Interviewer: The target is a chromo domain-containing protein from Rhizoctonia solani: MGEEEYKVEQIIDAKQQQGKWFYLIKWKGYGPEDNSWEPEELLEHSQEEIKRFNQTRLKKACDSAKSL

The starting binder is an antibody Fv: VH: EVQLQQSGTVLARPGASVKMSCEASGYTFTKYYMHWVKQRPGQGLEWIGAIYPGKGTTSYIQKFKGKAKLTAVTSTTSVYMELSSLTNEDSAVYYCTLLPHAGRTDYWGQGTLVTVSA VL: EIVLTQSPVTLSVTPGDSVSLSCRASRDIMRNLHWFQQTSHESPRLLIKYASKLASGIPSRFSGSGSGTDFTLSINSVETEDFGMYFCQQSFSFPLTFGGGTKLEIK

Where do they meet?

Designer: The heavy chain, HC, covers target Tyr6, Trp27 and the stretch from Glu41 to His45. The light chain, LC, covers the target's Gln17 to Phe22 and Glu33 to Leu42. The site mixes aromatic and acidic side chains. Numbering is sequential along each chain, not by an antibody scheme. All structures and binding effects here are computed, not measured, and may be mistaken.

Interviewer: HC Thr57, in CDR-H2, only grazes target Glu44. Does Thr57Lys hold the target more firmly than the starting design?

Designer: Yes, more firmly, by prediction. Lysine forms a salt bridge with Glu44, and its reach and positive charge probably outweigh a lost hydrogen bond from HC Tyr32 to the target's Tyr6 backbone. This mutant becomes the parent, the best design so far, on which further mutations are made.

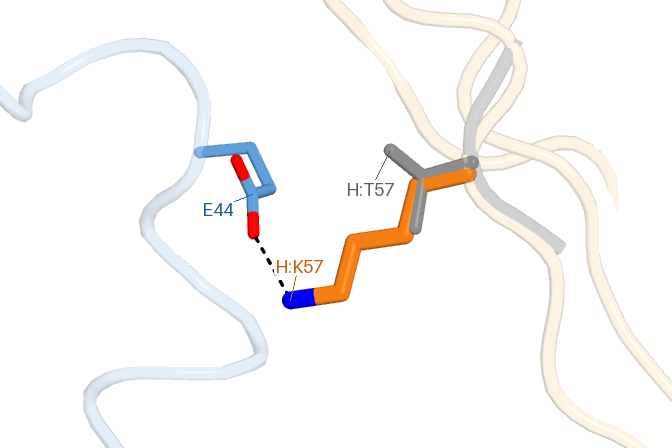
HC Thr57Lys beside target Glu44, with the old side chain gray, the new one orange and target residues blue. Here and below, any dashes link polar atoms that lie close in one sampled model; the discussion ignores those that don't recur across predictions.

Interviewer: LC Lys53, in CDR-L2, makes a salt bridge with target Asp34. Is Lys53Arg a downgrade?

Designer: No, essentially a lateral move in the predictions, so the parent stays. Arginine lies against Asp34 and hydrogen bonds to the backbone of Asp34 and Asn35, apparently a fair exchange for the salt bridge.

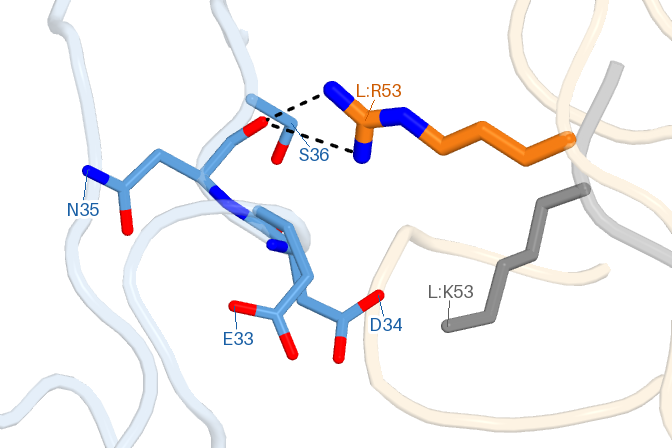
LC Lys53Arg with target Glu33, Asp34, Asn35 and Ser36.

Interviewer: LC Ser93, in CDR-L3, rests against target Lys20. After Ser93Lys, does binding go down?

Designer: Yes, predicted binding goes down, and the mutation is dropped. The new lysine still touches Lys20, so the likely cost is bringing two positive charges together.

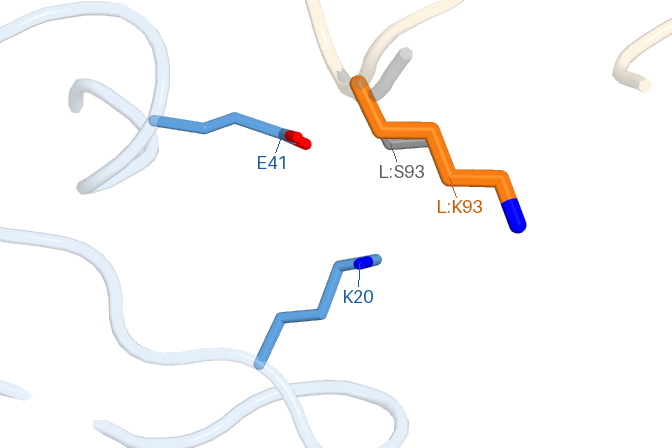
LC Ser93Lys with target Lys20 and Glu41.

Interviewer: HC Thr28, in CDR-H1, hydrogen bonds to target Glu4. Does Thr28Ser leave affinity intact?

Designer: Yes, computed affinity is intact, and the parent stays. Serine makes no lasting target contact, while HC Tyr32 regains its bond to the Tyr6 backbone. The threonine's bond seems dispensable, or is compensated.

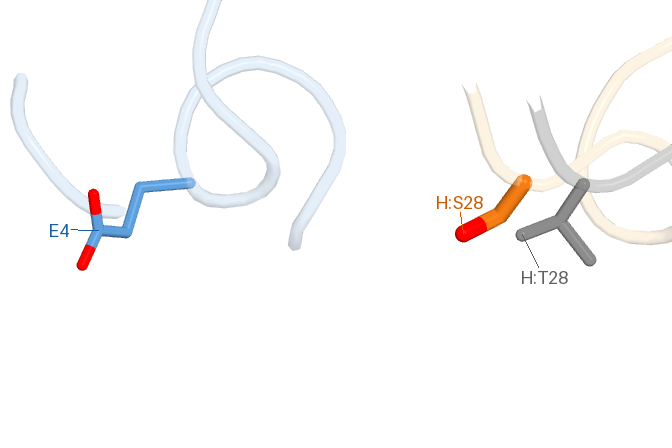
HC Thr28Ser near target Glu4.

Interviewer: HC Gly103, in CDR-H3, bonds through its backbone to target Tyr30, and LC Asn32, in CDR-L1, bonds to the target's Trp37 backbone. Do HC Gly103Trp and LC Asn32Phe together tighten the hold?

Designer: No, the predicted hold is far weaker, and both are discarded. No reliable bound arrangement emerges. Two large rings may crowd the interface, and phenylalanine cannot make asparagine's hydrogen bond, but I can't apportion the blame.

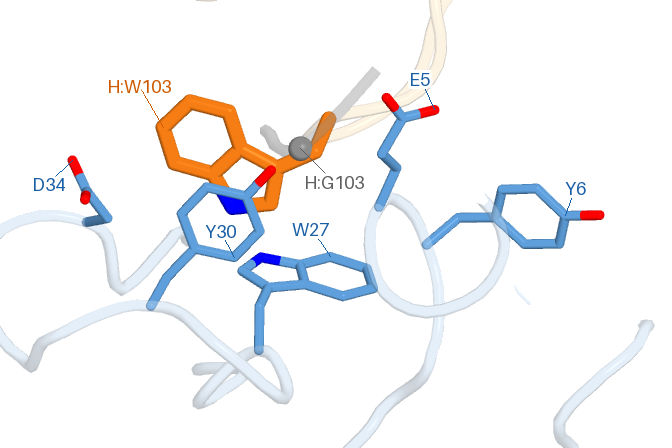
HC Gly103Trp, one of the pair, with target Glu5, Tyr6, Trp27, Tyr30 and Asp34.

Interviewer: LC Met30, in CDR-L1, lies against target Gln17 and Phe22. Should Met30Ser count as a downgrade?

Designer: Yes, a predicted downgrade, so methionine stays. Serine merely brushes target Trp37, and HC contacts with target Tyr6 and Tyr30 also disappear. A short polar side chain probably cannot cover the surface that methionine buries.

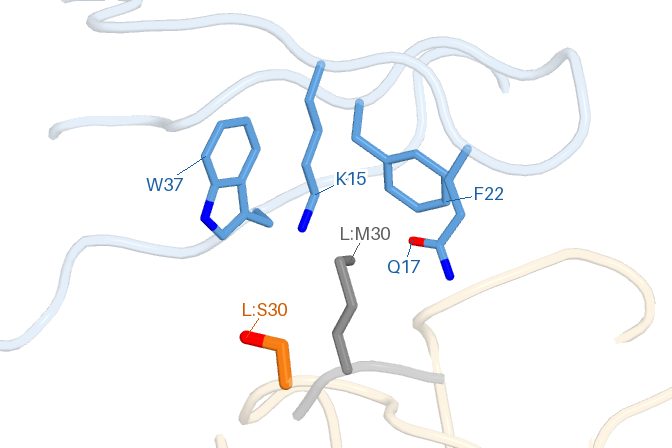
LC Met30Ser with target Lys15, Gln17, Phe22 and Trp37.

Interviewer: Nearby, LC Phe92 in CDR-L3 contacts target Gln17, Gln18 and Phe22. Does binding fall with Phe92Asn?

Designer: No, it is expected to stay level, and the parent is unchanged. Asparagine keeps the Phe22 contact. LC Asp28 loses its bond to Gln18, but LC Met30 reaches target Lys15 and the LC Phe94 backbone bonds to target Lys20, which may balance the losses.

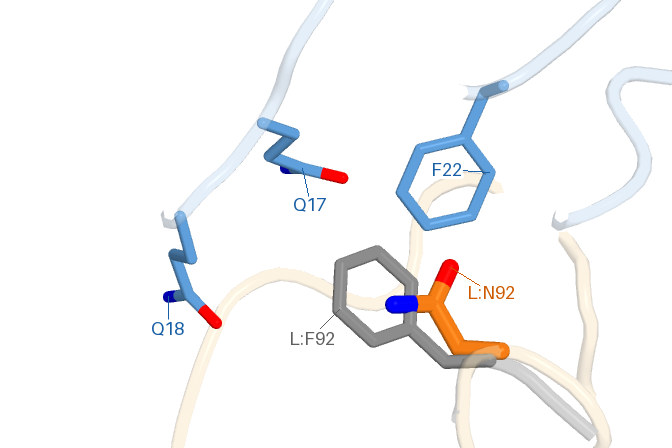
LC Phe92Asn with target Gln17, Gln18 and Phe22.

Interviewer: HC Tyr33, in CDR-H1, sits against target Leu42 and Glu44, while LC Ser91, in CDR-L3, skims target Pro39 and Leu42. Does affinity survive HC Tyr33Arg with LC Ser91Thr?

Designer: No, predicted affinity drops sharply, and neither is kept. The complex has no dependable geometry, so there are no contacts to explain it. Both mutations border Leu42, where a charge or an extra methyl might fit poorly, but either could be responsible.

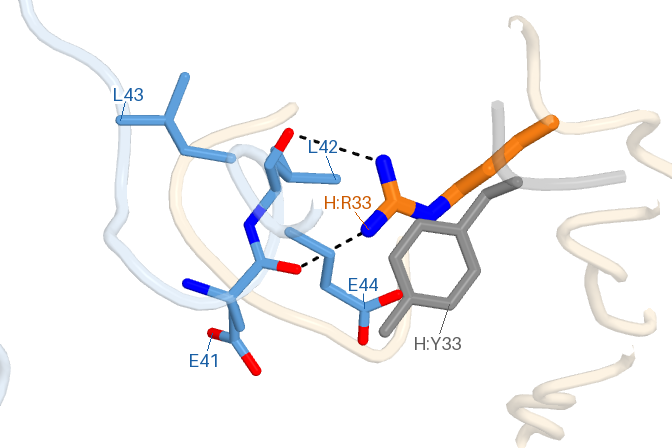
HC Tyr33Arg, one of the pair, with target Glu41, Leu42, Leu43 and Glu44.

Interviewer: LC Tyr50, in CDR-L2, covers target Ser36 and Glu38 and hydrogen bonds to Glu38. Is the target held more firmly with LC Tyr50Asn plus LC Phe92Ser, which removes the ring beside Gln17, Gln18 and Phe22?

Designer: No, less firmly in the model, so both are dropped. Each smaller residue makes only glancing contact, and the bond from position 50 to Glu38 is gone. Since position 92 tolerates asparagine, I suspect the loss of Tyr50, though serine at 92 could also contribute.

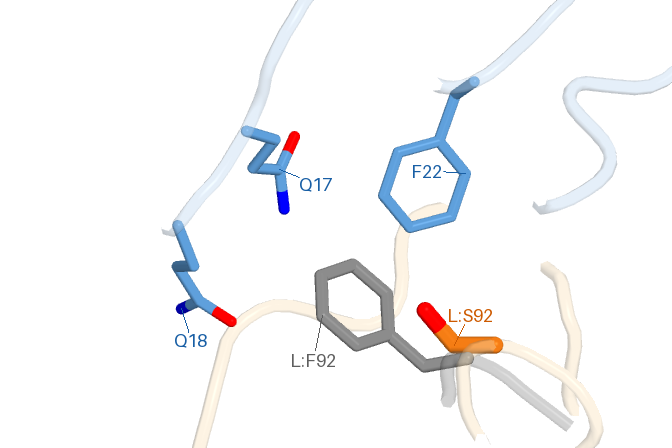
LC Phe92Ser, one of the pair, with target Gln17, Gln18 and Phe22.

Interviewer: Take LC Tyr50 again, on Ser36 and Glu38. Is Tyr50Trp alone a step down?

Designer: Yes, a predicted step down, and tyrosine stays. Tryptophan keeps both contacts and the hydrogen bond, so local contacts don't explain it. However, the HC loses contacts with target Tyr6 and Tyr30, suggesting that the larger ring shifts how the antibody sits.

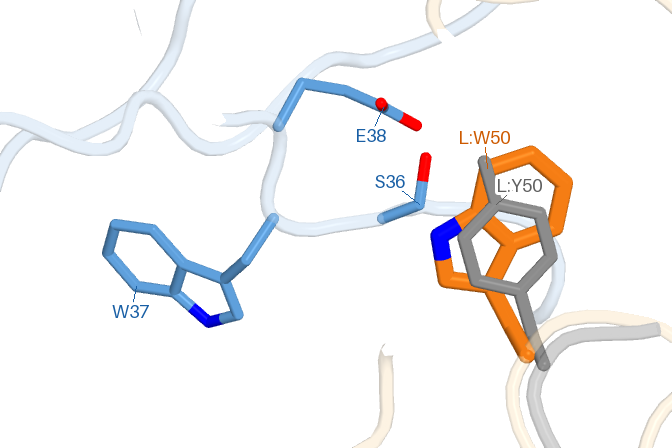
LC Tyr50Trp with target Ser36, Trp37 and Glu38.

Interviewer: HC Ala102, in CDR-H3, presses on target Trp27. Does binding go down after Ala102Gly?

Designer: No, predicted binding rises greatly, and this becomes the parent. Glycine itself hardly touches the target, but neighbouring HC His101 leaves Tyr6, settles against target Leu42, and hydrogen bonds to the Leu42 backbone and to His45. Removing the methyl probably gives the loop the room or backbone freedom to place that histidine.

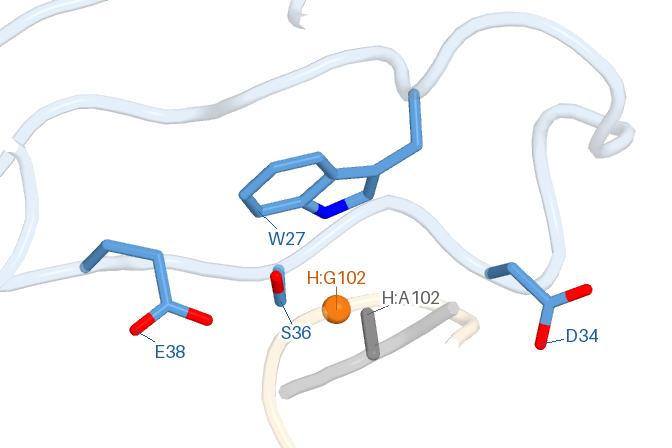
HC Ala102Gly with target Trp27, Asp34, Ser36 and Glu38.

Interviewer: Back to LC Ser93, against target Lys20. Does Ser93Gly preserve affinity?

Designer: Yes, modelled affinity is preserved, and the parent stays. Glycine only skims Lys20, Pro39 and Glu41, while LC Phe92 takes up contact with Lys20. Serine's side chain seems to add little, which fits lysine's trouble there being charge or bulk.

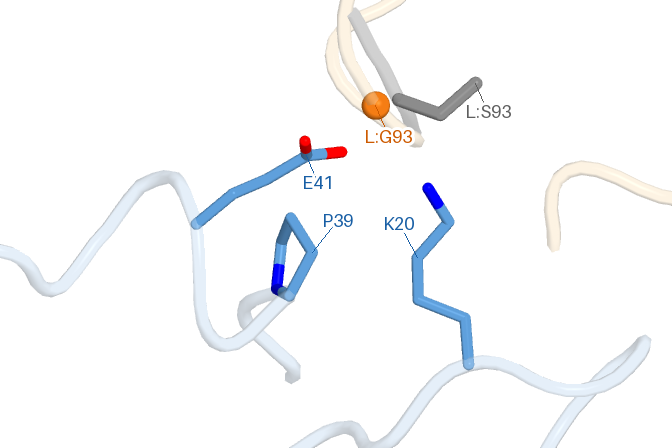
LC Ser93Gly with target Lys20, Pro39 and Glu41.

Interviewer: HC Tyr52, in CDR-H2, lies on target Glu44 and His45 and bonds to the His45 backbone. LC Phe94, in CDR-L3, lies on target Glu41 and Leu42, with a backbone bond to Glu41. Do HC Tyr52Asn and LC Phe94Trp give a firmer grip?

Designer: No, the computed grip is much looser, and neither is kept. Tryptophan retains its contacts and adds a bond to the Glu41 backbone, but asparagine scarcely reaches Glu44. HC Lys55 loses its salt bridge with Glu44, and HC His101 loses its Leu42 packing and His45 bond. That points toward the missing tyrosine, although neither mutation is seen alone.

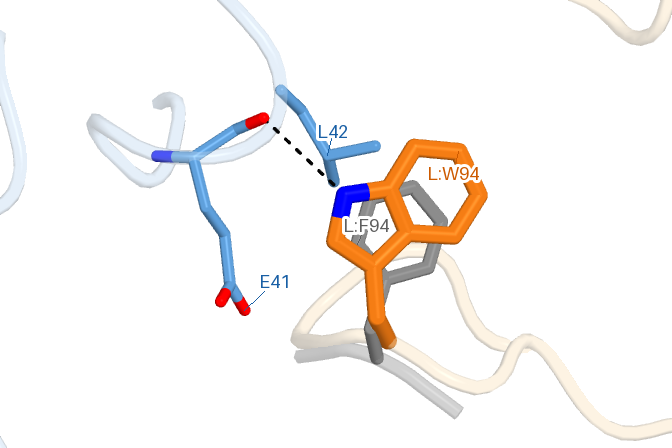
LC Phe94Trp, one of the pair, with target Glu41 and Leu42.

Interviewer: In this parent, HC Gly103 only brushes target Trp27 and Tyr30, and LC Lys53 only brushes target Glu33 and Asp34. Is HC Gly103Pro with LC Lys53Arg a downgrade?

Designer: No, a predicted upgrade, and both enter the parent. Proline nestles against Tyr6, Trp27 and Tyr30, while arginine contacts Asp34 and bonds to the Asn35 backbone. HC Val2, Gly26 and Tyr27 also engage target Glu4. A compact ring plausibly suits that aromatic cluster, and arginine alone was neutral in an earlier parent, but the gain belongs to the pair.

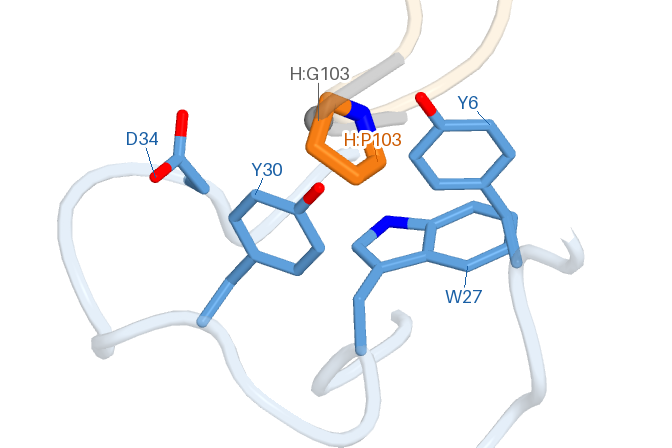
HC Gly103Pro, one of the pair, with target Tyr6, Trp27, Tyr30 and Asp34.

Interviewer: HC Tyr32, in CDR-H1, touches target Tyr6 and His45 and bonds to the Tyr6 backbone. Does Tyr32Glu lower binding?

Designer: No, it stays level in the predictions, and the parent stands. Glutamate hardly meets Tyr6, and several Glu4 contacts vanish. HC Tyr33 gains contact with Leu42 and a bond to the Glu41 backbone, perhaps compensating.

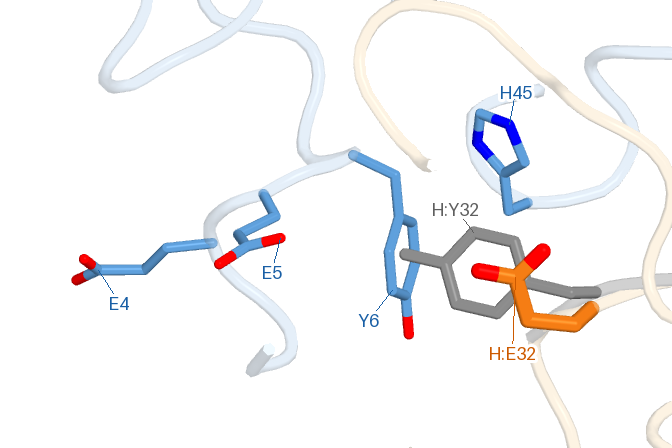
HC Tyr32Glu with target Glu4, Glu5, Tyr6 and His45.

Interviewer: HC Arg104, in CDR-H3, leans on target Tyr6. Is affinity intact with Arg104Leu?

Designer: Yes, it is predicted to be intact, so the parent stays. Leucine also leans on Tyr6, though some HC contacts with Glu4 and His45 go. Nonpolar contact seems to serve here without the charge.

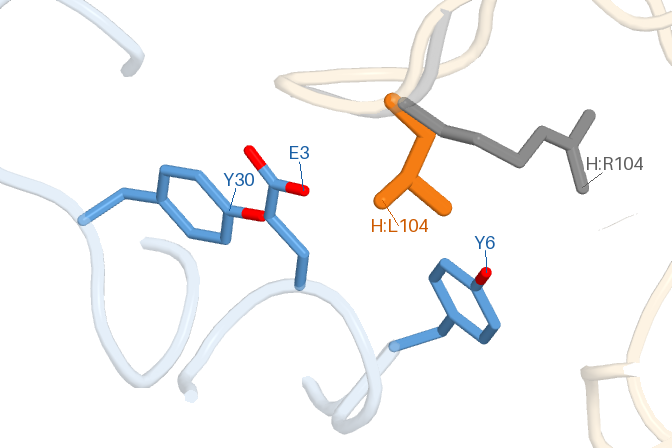
HC Arg104Leu with target Glu3, Tyr6 and Tyr30.

Interviewer: HC Gly26, in CDR-H1, shares a backbone-to-backbone hydrogen bond with target Glu4. Does Gly26Tyr bind more firmly?

Designer: No, just as firmly by prediction, and it isn't adopted. Tyrosine finds no stable contact, and neighbouring residues release Glu4. That end of the target probably contributes little.

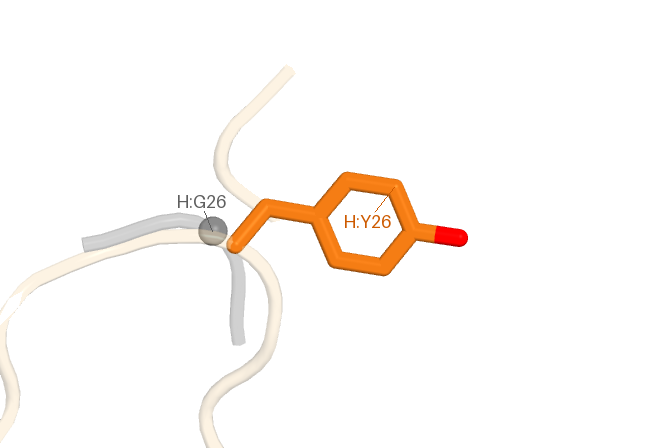
HC Gly26Tyr, with no target residue close enough to be drawn.

Interviewer: Which design is best overall?

Designer: The one with HC Thr57Lys, Ala102Gly and Gly103Pro plus LC Lys53Arg. It is predicted to bind far better than the start, with a confidently modelled interface: VH: EVQLQQSGTVLARPGASVKMSCEASGYTFTKYYMHWVKQRPGQGLEWIGAIYPGKGKTSYIQKFKGKAKLTAVTSTTSVYMELSSLTNEDSAVYYCTLLPHGPRTDYWGQGTLVTVSA VL: EIVLTQSPVTLSVTPGDSVSLSCRASRDIMRNLHWFQQTSHESPRLLIKYASRLASGIPSRFSGSGSGTDFTLSINSVETEDFGMYFCQQSFSFPLTFGGGTKLEIK

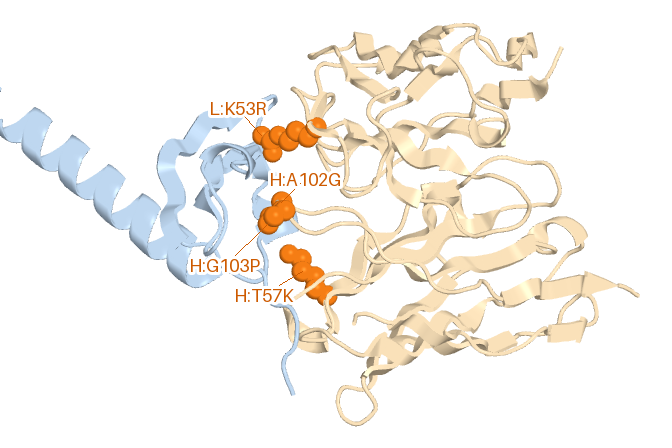
The whole final complex, target pale blue and binder pale orange, with side chains that differ from the start as orange spheres.

Interviewer: What does this target want from a binder?

Designer: The predictions favor a closely fitted CDR-H3, with glycine at HC 102, His101 reaching target Leu42 and His45, and proline at 103 against Tyr6, Trp27 and Tyr30, supported only alongside LC Arg53. They favor positive charge at HC 57 facing Glu44, methionine's long nonpolar chain at LC 30 over Phe22, and tyrosine at LC 50 on Glu38. HC Tyr33, HC Tyr52 and LC Asn32 look worth keeping, though that evidence comes from paired mutations.

HC 26, 28, 32 and 104 and LC 92 each tolerate a substitution, and contacts with Glu4 appear optional. The predictions argue against lysine at LC 93 beside Lys20, serine at LC 30, tryptophan at LC 50, and adding large rings at HC 103 and LC 32 together.